Mutating a minibinder against a Desulfurococcaceae PPC domain-containing protein

The target, a PPC domain-containing protein (possibly just one domain of it): MKAVPLRIGEGGVVHAEIERAVASNGLKGGFITGIGGLSEADIGFYNPATREYAREHLEAGGEVIEVASLQGNYLITADGSVSVHLHIVAGLKGRVVAGHLLHGVVKPFLEVFLVETGGEVSEVFTHRAGRIR

The starting binder, 66 residues long: SPYDTWSREELERLERKYRNMAQDYLDEVEEAGDDEDDRAYYRSMRADELIELNRYRAALGLPPVS

Predicted complex (target, then binder):
Amino acid sequence: MKAVPLRIGEGGVVHAEIERAVASNGLKGGFITGIGGLSEADIGFYNPATREYAREHLEAGGEVIEVASLQGNYLITADGSVSVHLHIVAGLKGRVVAGHLLHGVVKPFLEVFLVETGGEVSEVFTHRAGRIR
Amino acid sequence: SPYDTWSREELERLERKYRNMAQDYLDEVEEAGDDEDDRAYYRSMRADELIELNRYRAALGLPPVS
């Protein structure tokens, strides 16, 4: 099992920087954990009563979205792309928000570990493995 | 823009990635038939991929897609 530390600097796009690091380190699938700060985030929620998925945008303003927990996984899709799936628990202005992290921009930094379990992740998380086109 | 340090080649790869993912979810919607819960889920996932796709298309100077 291999663990790769990754520090994403201010202004980094969370998903893109993780995807770049997965690709450049030749990682084939595994899990993600991290802590740090964001200047903005889009967080997704499912409402079973309406069968709708909602998206909430958070802006830090003059503060920081304090990431208490960034958790997720990554895999290589059938066309060779990196798929990154993240959930977050974060604090901003006395409120705690948790959900599917759809987009995030780092401020001042985000400290991440990419842990490789191997290519079998694509065989288990089949909904995200994609299709050959 | 947070993408100013990304090469055009990297942005094009990411645009293609999200375009393919959005298509995969559209295919899942079509394959779900009359399962309303699955259709709602896959439509939502496609919508999220389209938002990200259009961030990369904007960085490349391309019009948005739906």

The binder lay across the site with an N-terminal loop and two helices. The loop rested on target Val13, Ala16 and Arg20. Helix 1 ran past target Glu19 and Ser81 toward Arg131 and Arg133, while helix 2 covered target strands bearing Asp42, Arg51, Tyr53, Arg55, Leu102 and His103. All structures and outcomes here were computed predictions, and none was confirmed by experiment. Each mutant was made from the current lead, initially the starting binder.

Together, P2F, L14N, S44I and I51K made predicted binding weaker. Binder Pro2 had rested on target Val13, Ser44 on target Tyr53 and Ile51 on target Arg55, while Leu14 grazed target Ala16 and Glu19. The mutant could not be placed reliably. A lysine beside the target arginine may have been repelled, but no single mutation could be blamed.

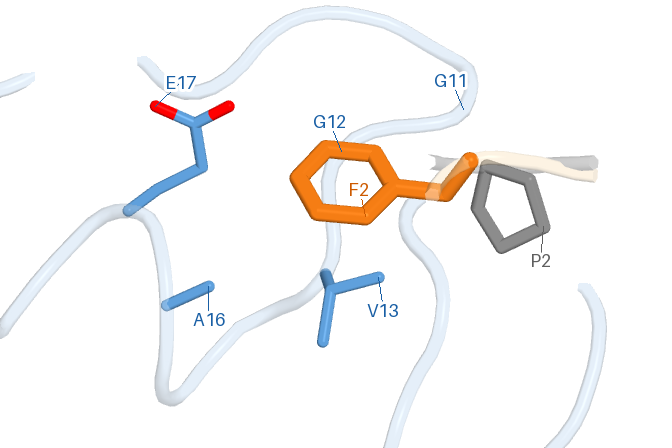
P2F near target Val13, Ala16 and Glu17, with the old side chain in gray, the new one in orange and target residues in blue. In every panel, a dashed line is a polar contact in that particular model; a bond that most other predictions lack is treated as absent in the text.

The short version for Y18F: binding was predicted to worsen. Tyr18, in binder helix 1, had hydrogen-bonded to target Glu19. Phenylalanine keeps the ring but lacks the hydroxyl, so losing that bond was a plausible cause, though there was no dependable pose to check.

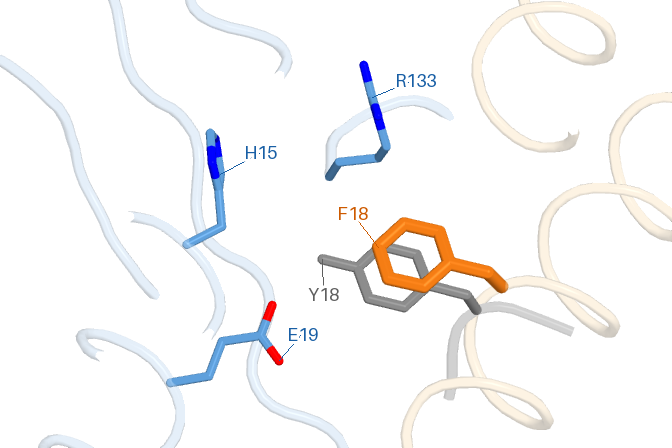
Y18F beside target His15, Glu19 and Arg133.

The mutant with T5G and Y56F was a worse predicted binder than the current lead. Thr5 in the binder loop had only brushed target Arg20, and Tyr56 in helix 2 had scarcely reached target Ala16. Such faint contacts did not explain the decline, and the mutant's placement was uncertain.

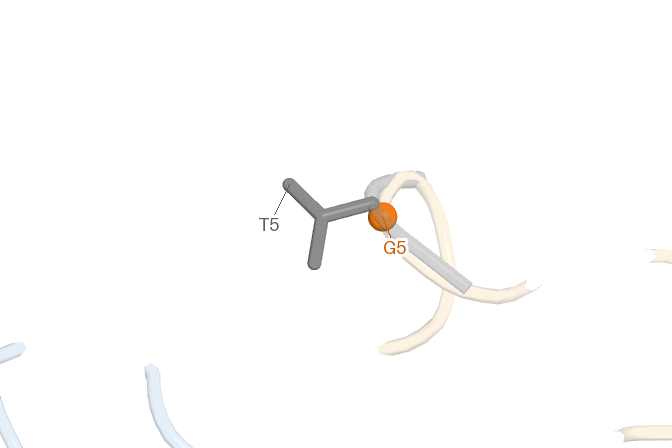
T5G, with no target residue close enough to be drawn.

In this binder, combining Y3F, N20T, D24Y and Y41E did not appreciably alter predicted binding. The pose shifted, although binder Phe3 stayed on target Val13. Thr20 traded a hydrogen bond to target Asp79 for packing against target Ile132, and Tyr24 lay against target Arg131 without the aspartate's salt bridge to target Arg133. Glu41 gave up the tyrosine's contact with target Tyr53 but bonded to target Tyr46 and Arg51. Gains and losses apparently cancelled, and the mutations were not kept.

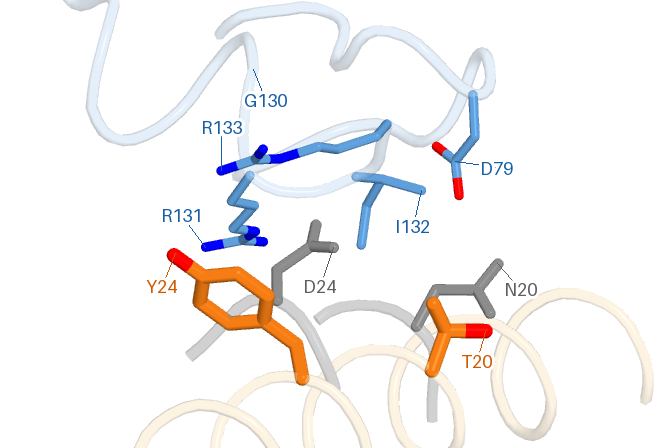
D24Y and N20T with target Asp79, Arg131, Ile132 and Arg133.

W6F with Y18F made little difference to predicted binding. In the binder loop, Phe6 kept the tryptophan's contacts with target Ala16 and Arg20 and added target Val13. Phe18 lost the bond to target Glu19, while binder Tyr25 and Met45 picked up target Arg128. Since Y18F alone had hurt, W6F seemed to compensate. The current lead stayed.

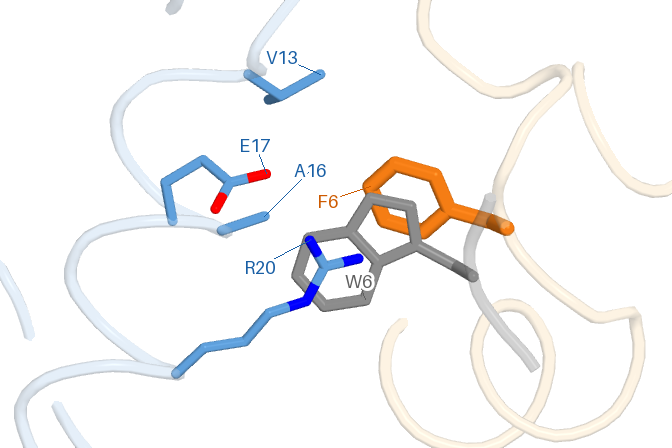
W6F among target Val13, Ala16, Glu17 and Arg20.

For E10V, the prediction was brief: much worse binding. Glu10 in binder helix 1 had formed a salt bridge with target Arg20, and no credible pose emerged without it. Valine removes the charge and is also less suited to a helix, so either effect could have contributed.

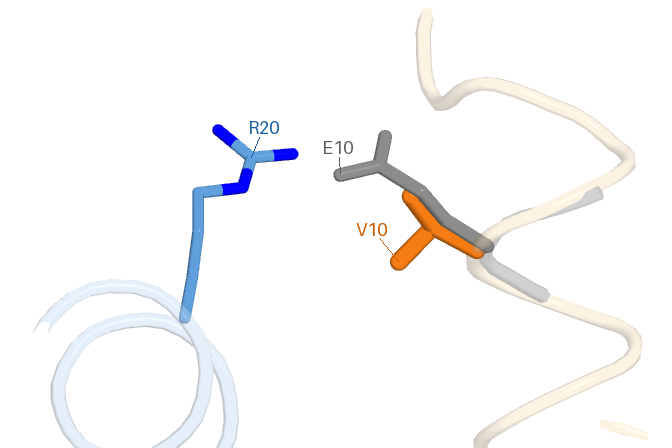
E10V laid onto the earlier design's pose, next to target Arg20.

Against this target, the W6F, K17R, E31A and Y56F mutant was modelled as a far worse binder than the current lead. Binder Lys17 had paired with target Glu19, leaned on target Ser81 and hydrogen-bonded to the backbone of target Val82, a niche that might not accept arginine's broader tip. E31A removed the charge that paired with target Arg131. With two aromatic swaps as well and no trustworthy pose, the cause stayed unresolved.

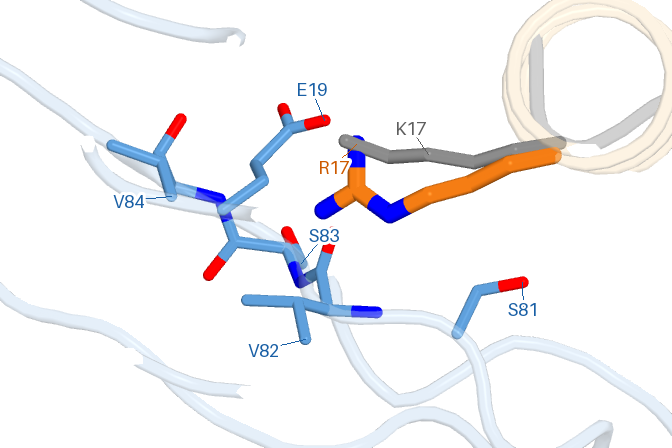
K17R overlaid on the earlier design's pose, with target Glu19, Ser81, Val82 and Ser83.

In this binder, L14H boosted predicted binding. Leu14 in helix 1 had hardly met target Ala16 and Glu19, whereas His14 packed against the alanine and hydrogen-bonded to the glutamate. A flat ring with a hydrogen-bond donor probably suited this partly nonpolar, partly charged spot. Nearby, binder Trp6 exchanged target Arg20 for target Val13. This mutant became the current lead.

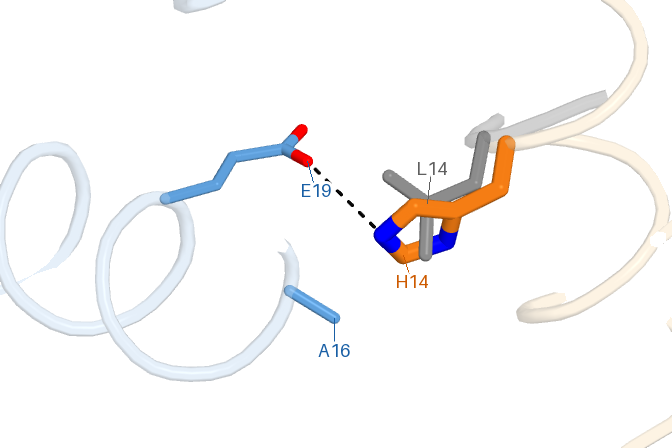
L14H beside target Ala16 and Glu19.

M21Q and E31Q left predicted binding about the same. In binder helix 1, Met21 had skimmed target Thr77 and Arg128, and Gln21 found no lasting partner. Gln31 replaced the salt bridge to target Arg131 with a hydrogen bond, suggesting that a neutral polar group could serve there. Neither was kept.

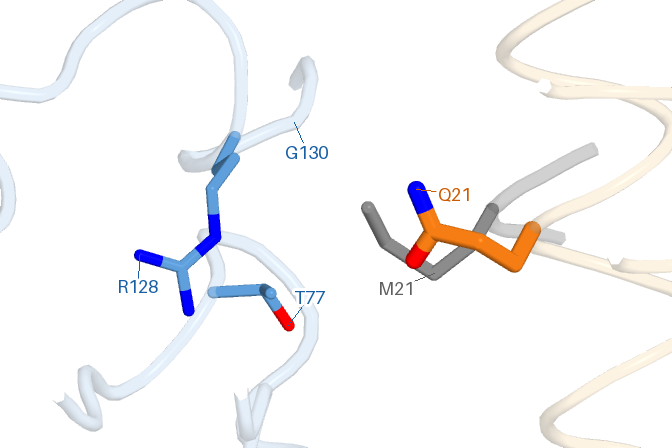
M21Q near target Thr77, Arg128 and Gly130.

The short version for A40K with Y56L: far worse binding was expected. Ala40 in binder helix 2 had sat against target Arg51, so lysine may have brought like charges together. Leucine also removed the binder's Tyr56 ring from the fringe of target Val13 and Ala16. The pose was unreliable, and the two effects could not be separated.

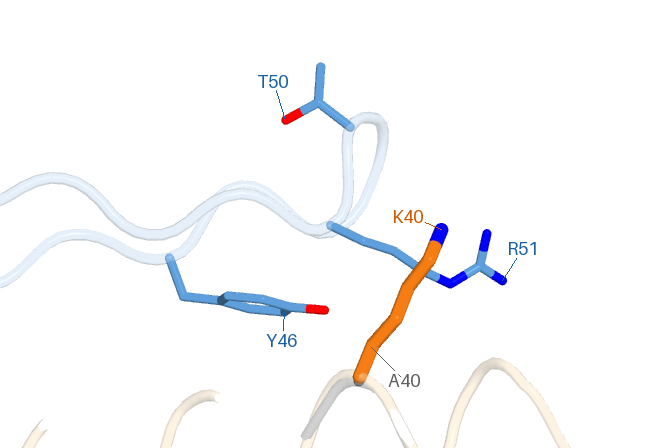
A40K laid onto the earlier design's pose, near target Tyr46, Thr50 and Arg51.

The A40W mutant was predicted to be about as good a binder as the current lead. Trp40 retained the contact with target Arg51, hydrogen-bonded to its backbone and reached target Tyr46. The position evidently had room for bulk, but the extra contacts brought no clear benefit, and alanine stayed.

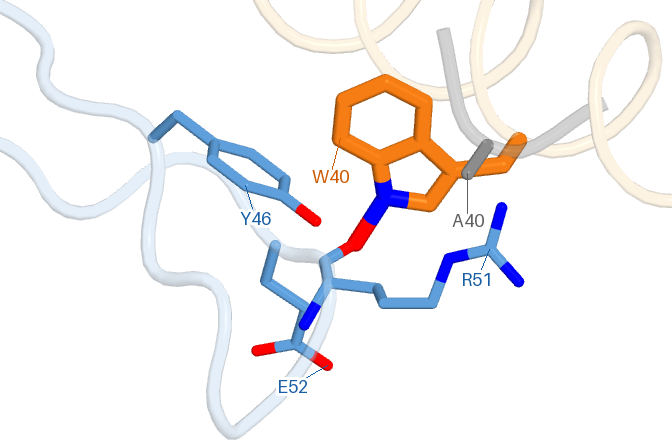
A40W with target Tyr46, Arg51 and Glu52.

In this binder, Y25R with D48Q reduced predicted binding. Arg25, like the tyrosine before it, only glanced off target His127 and Arg128. The larger contact change was in helix 2, where Asp48 had hydrogen-bonded to target Tyr53 and formed a salt bridge with target Arg55. Gln48 lost both and simply lay against target His100 and Leu102. That made D48Q the likelier cause, though it was not tested alone.

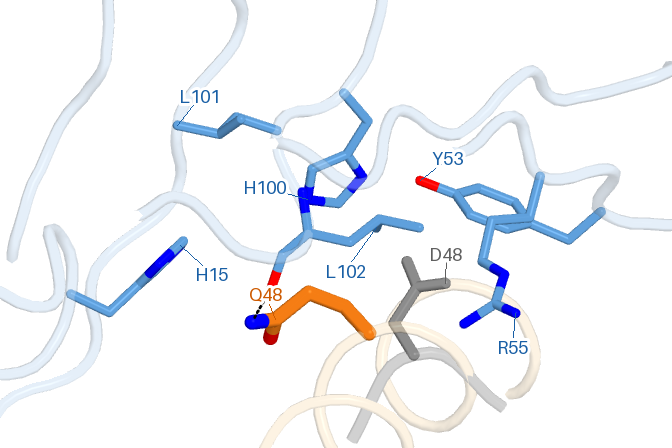
D48Q among target Tyr53, Arg55, His100 and Leu102.

Y3D made predicted binding much weaker. Tyr3 in the binder loop had covered target Val13, and the mutant found no convincing pose. A short, charged aspartate is a poor partner for valine. Since phenylalanine had preserved this contact earlier, the ring probably mattered more than the hydroxyl.

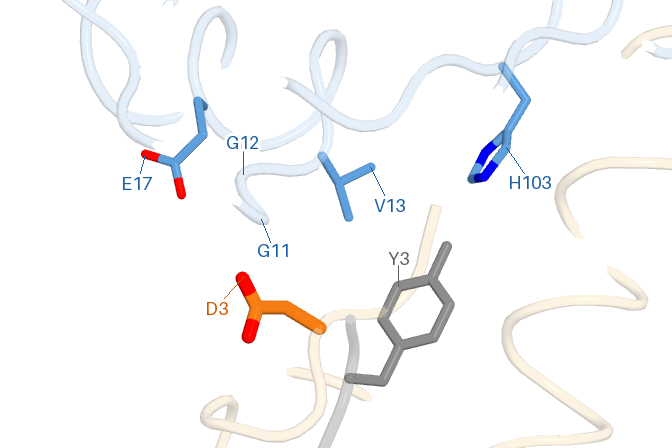
Y3D overlaid on the earlier design's pose, near target Val13, Glu17 and His103.

For Y3F, D27N, A40E and E52A together, the prediction in short was much worse binding. Binder Asp27 had paired with target Arg131 and Arg133, and binder Glu52 had hydrogen-bonded to target His103. Losing those carboxylates may have mattered more than the conservative change over target Val13 or the new glutamate by target Arg51, but there was no reliable pose to show it.

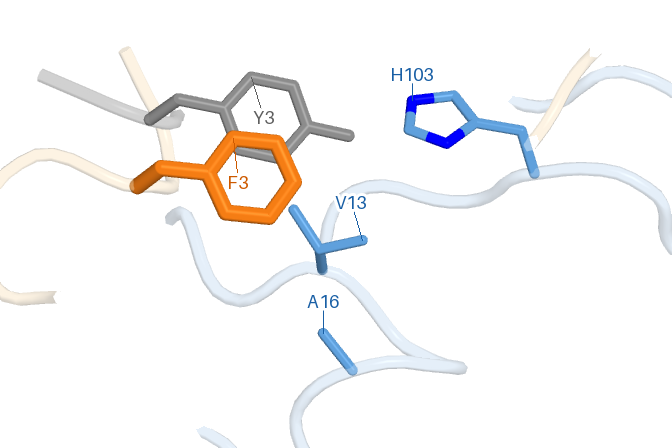
Y3F near target Val13, Ala16 and His103.

Against this target, the W6F and I51V mutant was a far better predicted binder than the current lead. Phe6 held target Val13 and Ala16 just as tryptophan had. In helix 2, Ile51 had packed only against target Arg55, whereas Val51 also reached target Asp42 and Leu102. Binder Ala47 gained target Tyr53, binder Asp48 gained target His100, and binder Arg55 paired with target Glu40. Smaller side chains may have let the binder settle closer, although the credit belonged to the pair. Both were carried forward.

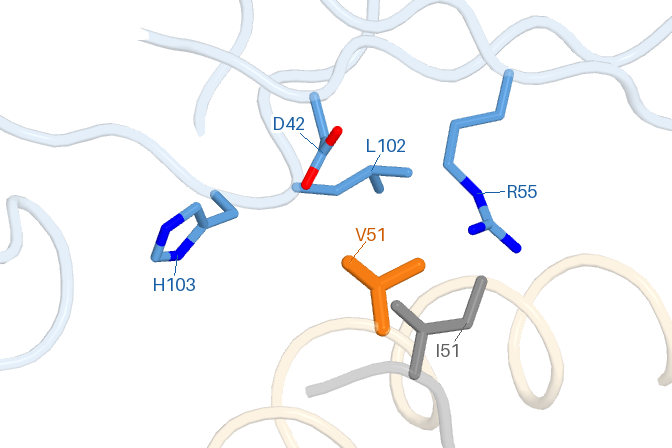
I51V with target Asp42, Arg55, Leu102 and His103.

In this binder, M21F, A40S, S44A and R55Y together boosted predicted binding. In helix 1, Met21 had leaned on target Arg128, whereas Phe21 spread across target Thr77, Ser81 and Ser83. In helix 2, Ser40 stayed against target Arg51 and added a hydrogen bond to target Tyr46, while Ala44 kept the serine's contacts with target Tyr46 and Tyr53. Binder Tyr55 gave up the arginine's salt bridges to target Glu40 and Asp42, instead hydrogen-bonding to that aspartate and packing against it and target His103. Broader aromatic packing plausibly repaid the lost charge pairs, but no mutation was isolated. All four entered the current lead.

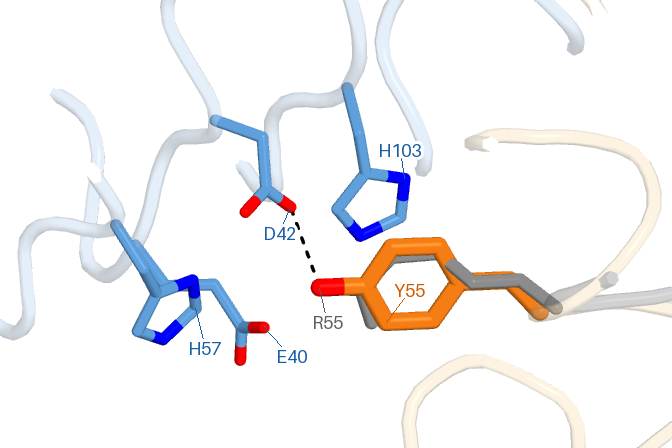
R55Y among target Glu40, Asp42, His57 and His103.

Y18F, E36K, Y55G and Y56K made predicted binding far weaker. Glycine removed the binder's Tyr55 side chain from target Asp42 and His103 and may have loosened helix 2. Binder Tyr18, Glu36 and Tyr56 had made only marginal contacts, though Lys36 could have been repelled by target Arg51. The mutant's position on the target was unresolved.

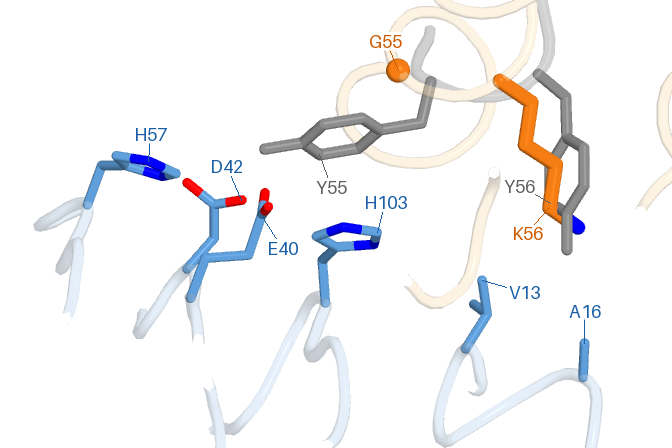
Y55G and Y56K laid onto the earlier design's pose, with target Val13, Ala16, Asp42 and His103.

The short version for Y55F with Y56V: much worse predicted binding. Phe55 still lay against target His103 but lost the hydrogen bond and packing with target Asp42. Val56 made no persistent contact where tyrosine had brushed target Val13 and Ala16. Binder Phe6 also came off target Val13, and binder Val51 off target Asp42. The missing hydroxyl was a natural suspect, but Tyr56 may also have supported the binder's own shape.

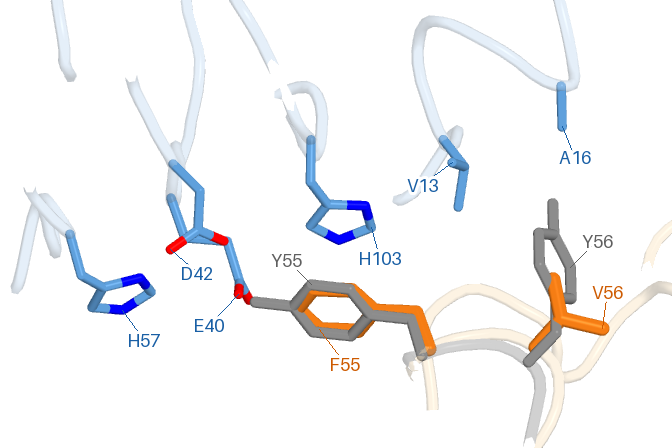
Y55F and Y56V with target Val13, Ala16, Asp42 and His103.

The A47Y mutant was modelled as roughly as good a binder as the current lead. Ala47 in helix 2 had packed against target Tyr53, whereas Tyr47 merely grazed target Arg55. The larger ring appeared to be tolerated without adding anything, and it was not kept.

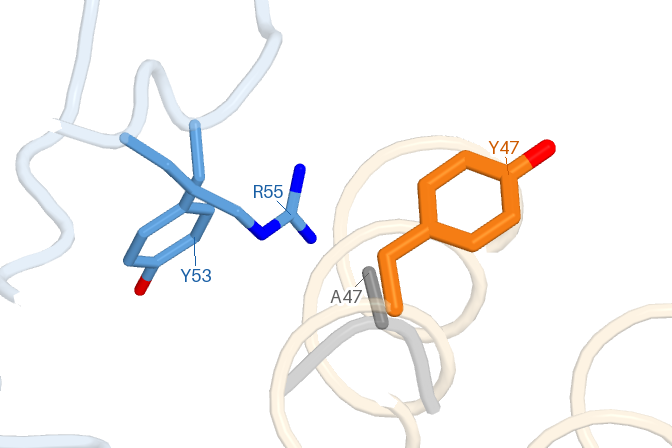
A47Y beside target Tyr53 and Arg55.

The best design overall carried W6F, L14H, M21F, A40S, S44A, I51V and R55Y. It was predicted to bind far better than the starting binder, with a confidently modelled interface.

Its sequence: SPYDTFSREELERHERKYRNFAQDYLDEVEEAGDDEDDRSYYRAMRADELVELNYYRAALGLPPVS

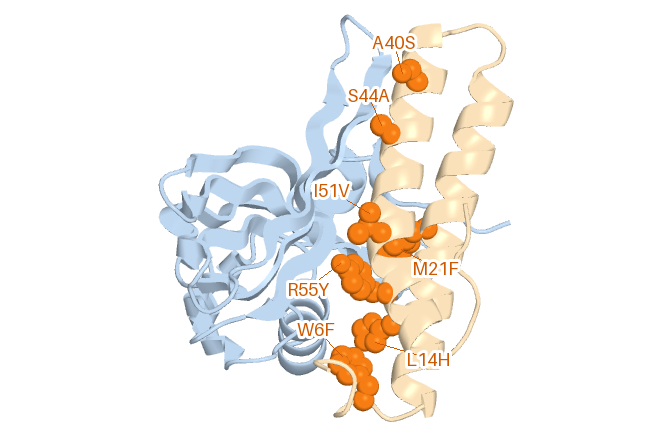
The whole final complex, with the target in pale blue, the binder in pale orange and side chains that differ from the start as orange spheres.

Around target Val13 and Ala16, the predictions favored nonpolar cover from binder Pro2 and aromatic rings at binder positions 3 and 6. Along helix 1 they favored polar complements: Glu10, which began paired with target Arg20, and Arg13, His14 and Lys17 around target Glu19. Histidine at 14 was the only improvement traced to a single mutation. Further along, binder Phe21 covered target Thr77, Ser81 and Ser83.

On helix 2, the favored design paired Asp37 with target Arg51 and placed small residues at 40, 44 and 47 against target Tyr46 and Tyr53. Large rings at 40 or 47 were tolerated but gained nothing. It used Asp48 to hydrogen-bond to target Tyr53 and His100, a compact Val51 against target Asp42, Arg55 and Leu102, Glu52 for target His103, and Tyr55 to offer both ring and hydroxyl to target Asp42.

The predictions argued most directly against aspartate at binder position 3 and valine at 10, and against Y18F on its own. From combined mutations only, they also disfavored lysine facing target Arg51 or Arg55, neutralizing binder Asp48, and removing the hydroxyl or ring of binder Tyr55. Every mutant that replaced binder Tyr56 fared worse, so the predictions favored keeping it, even though it made little target contact and was never changed alone.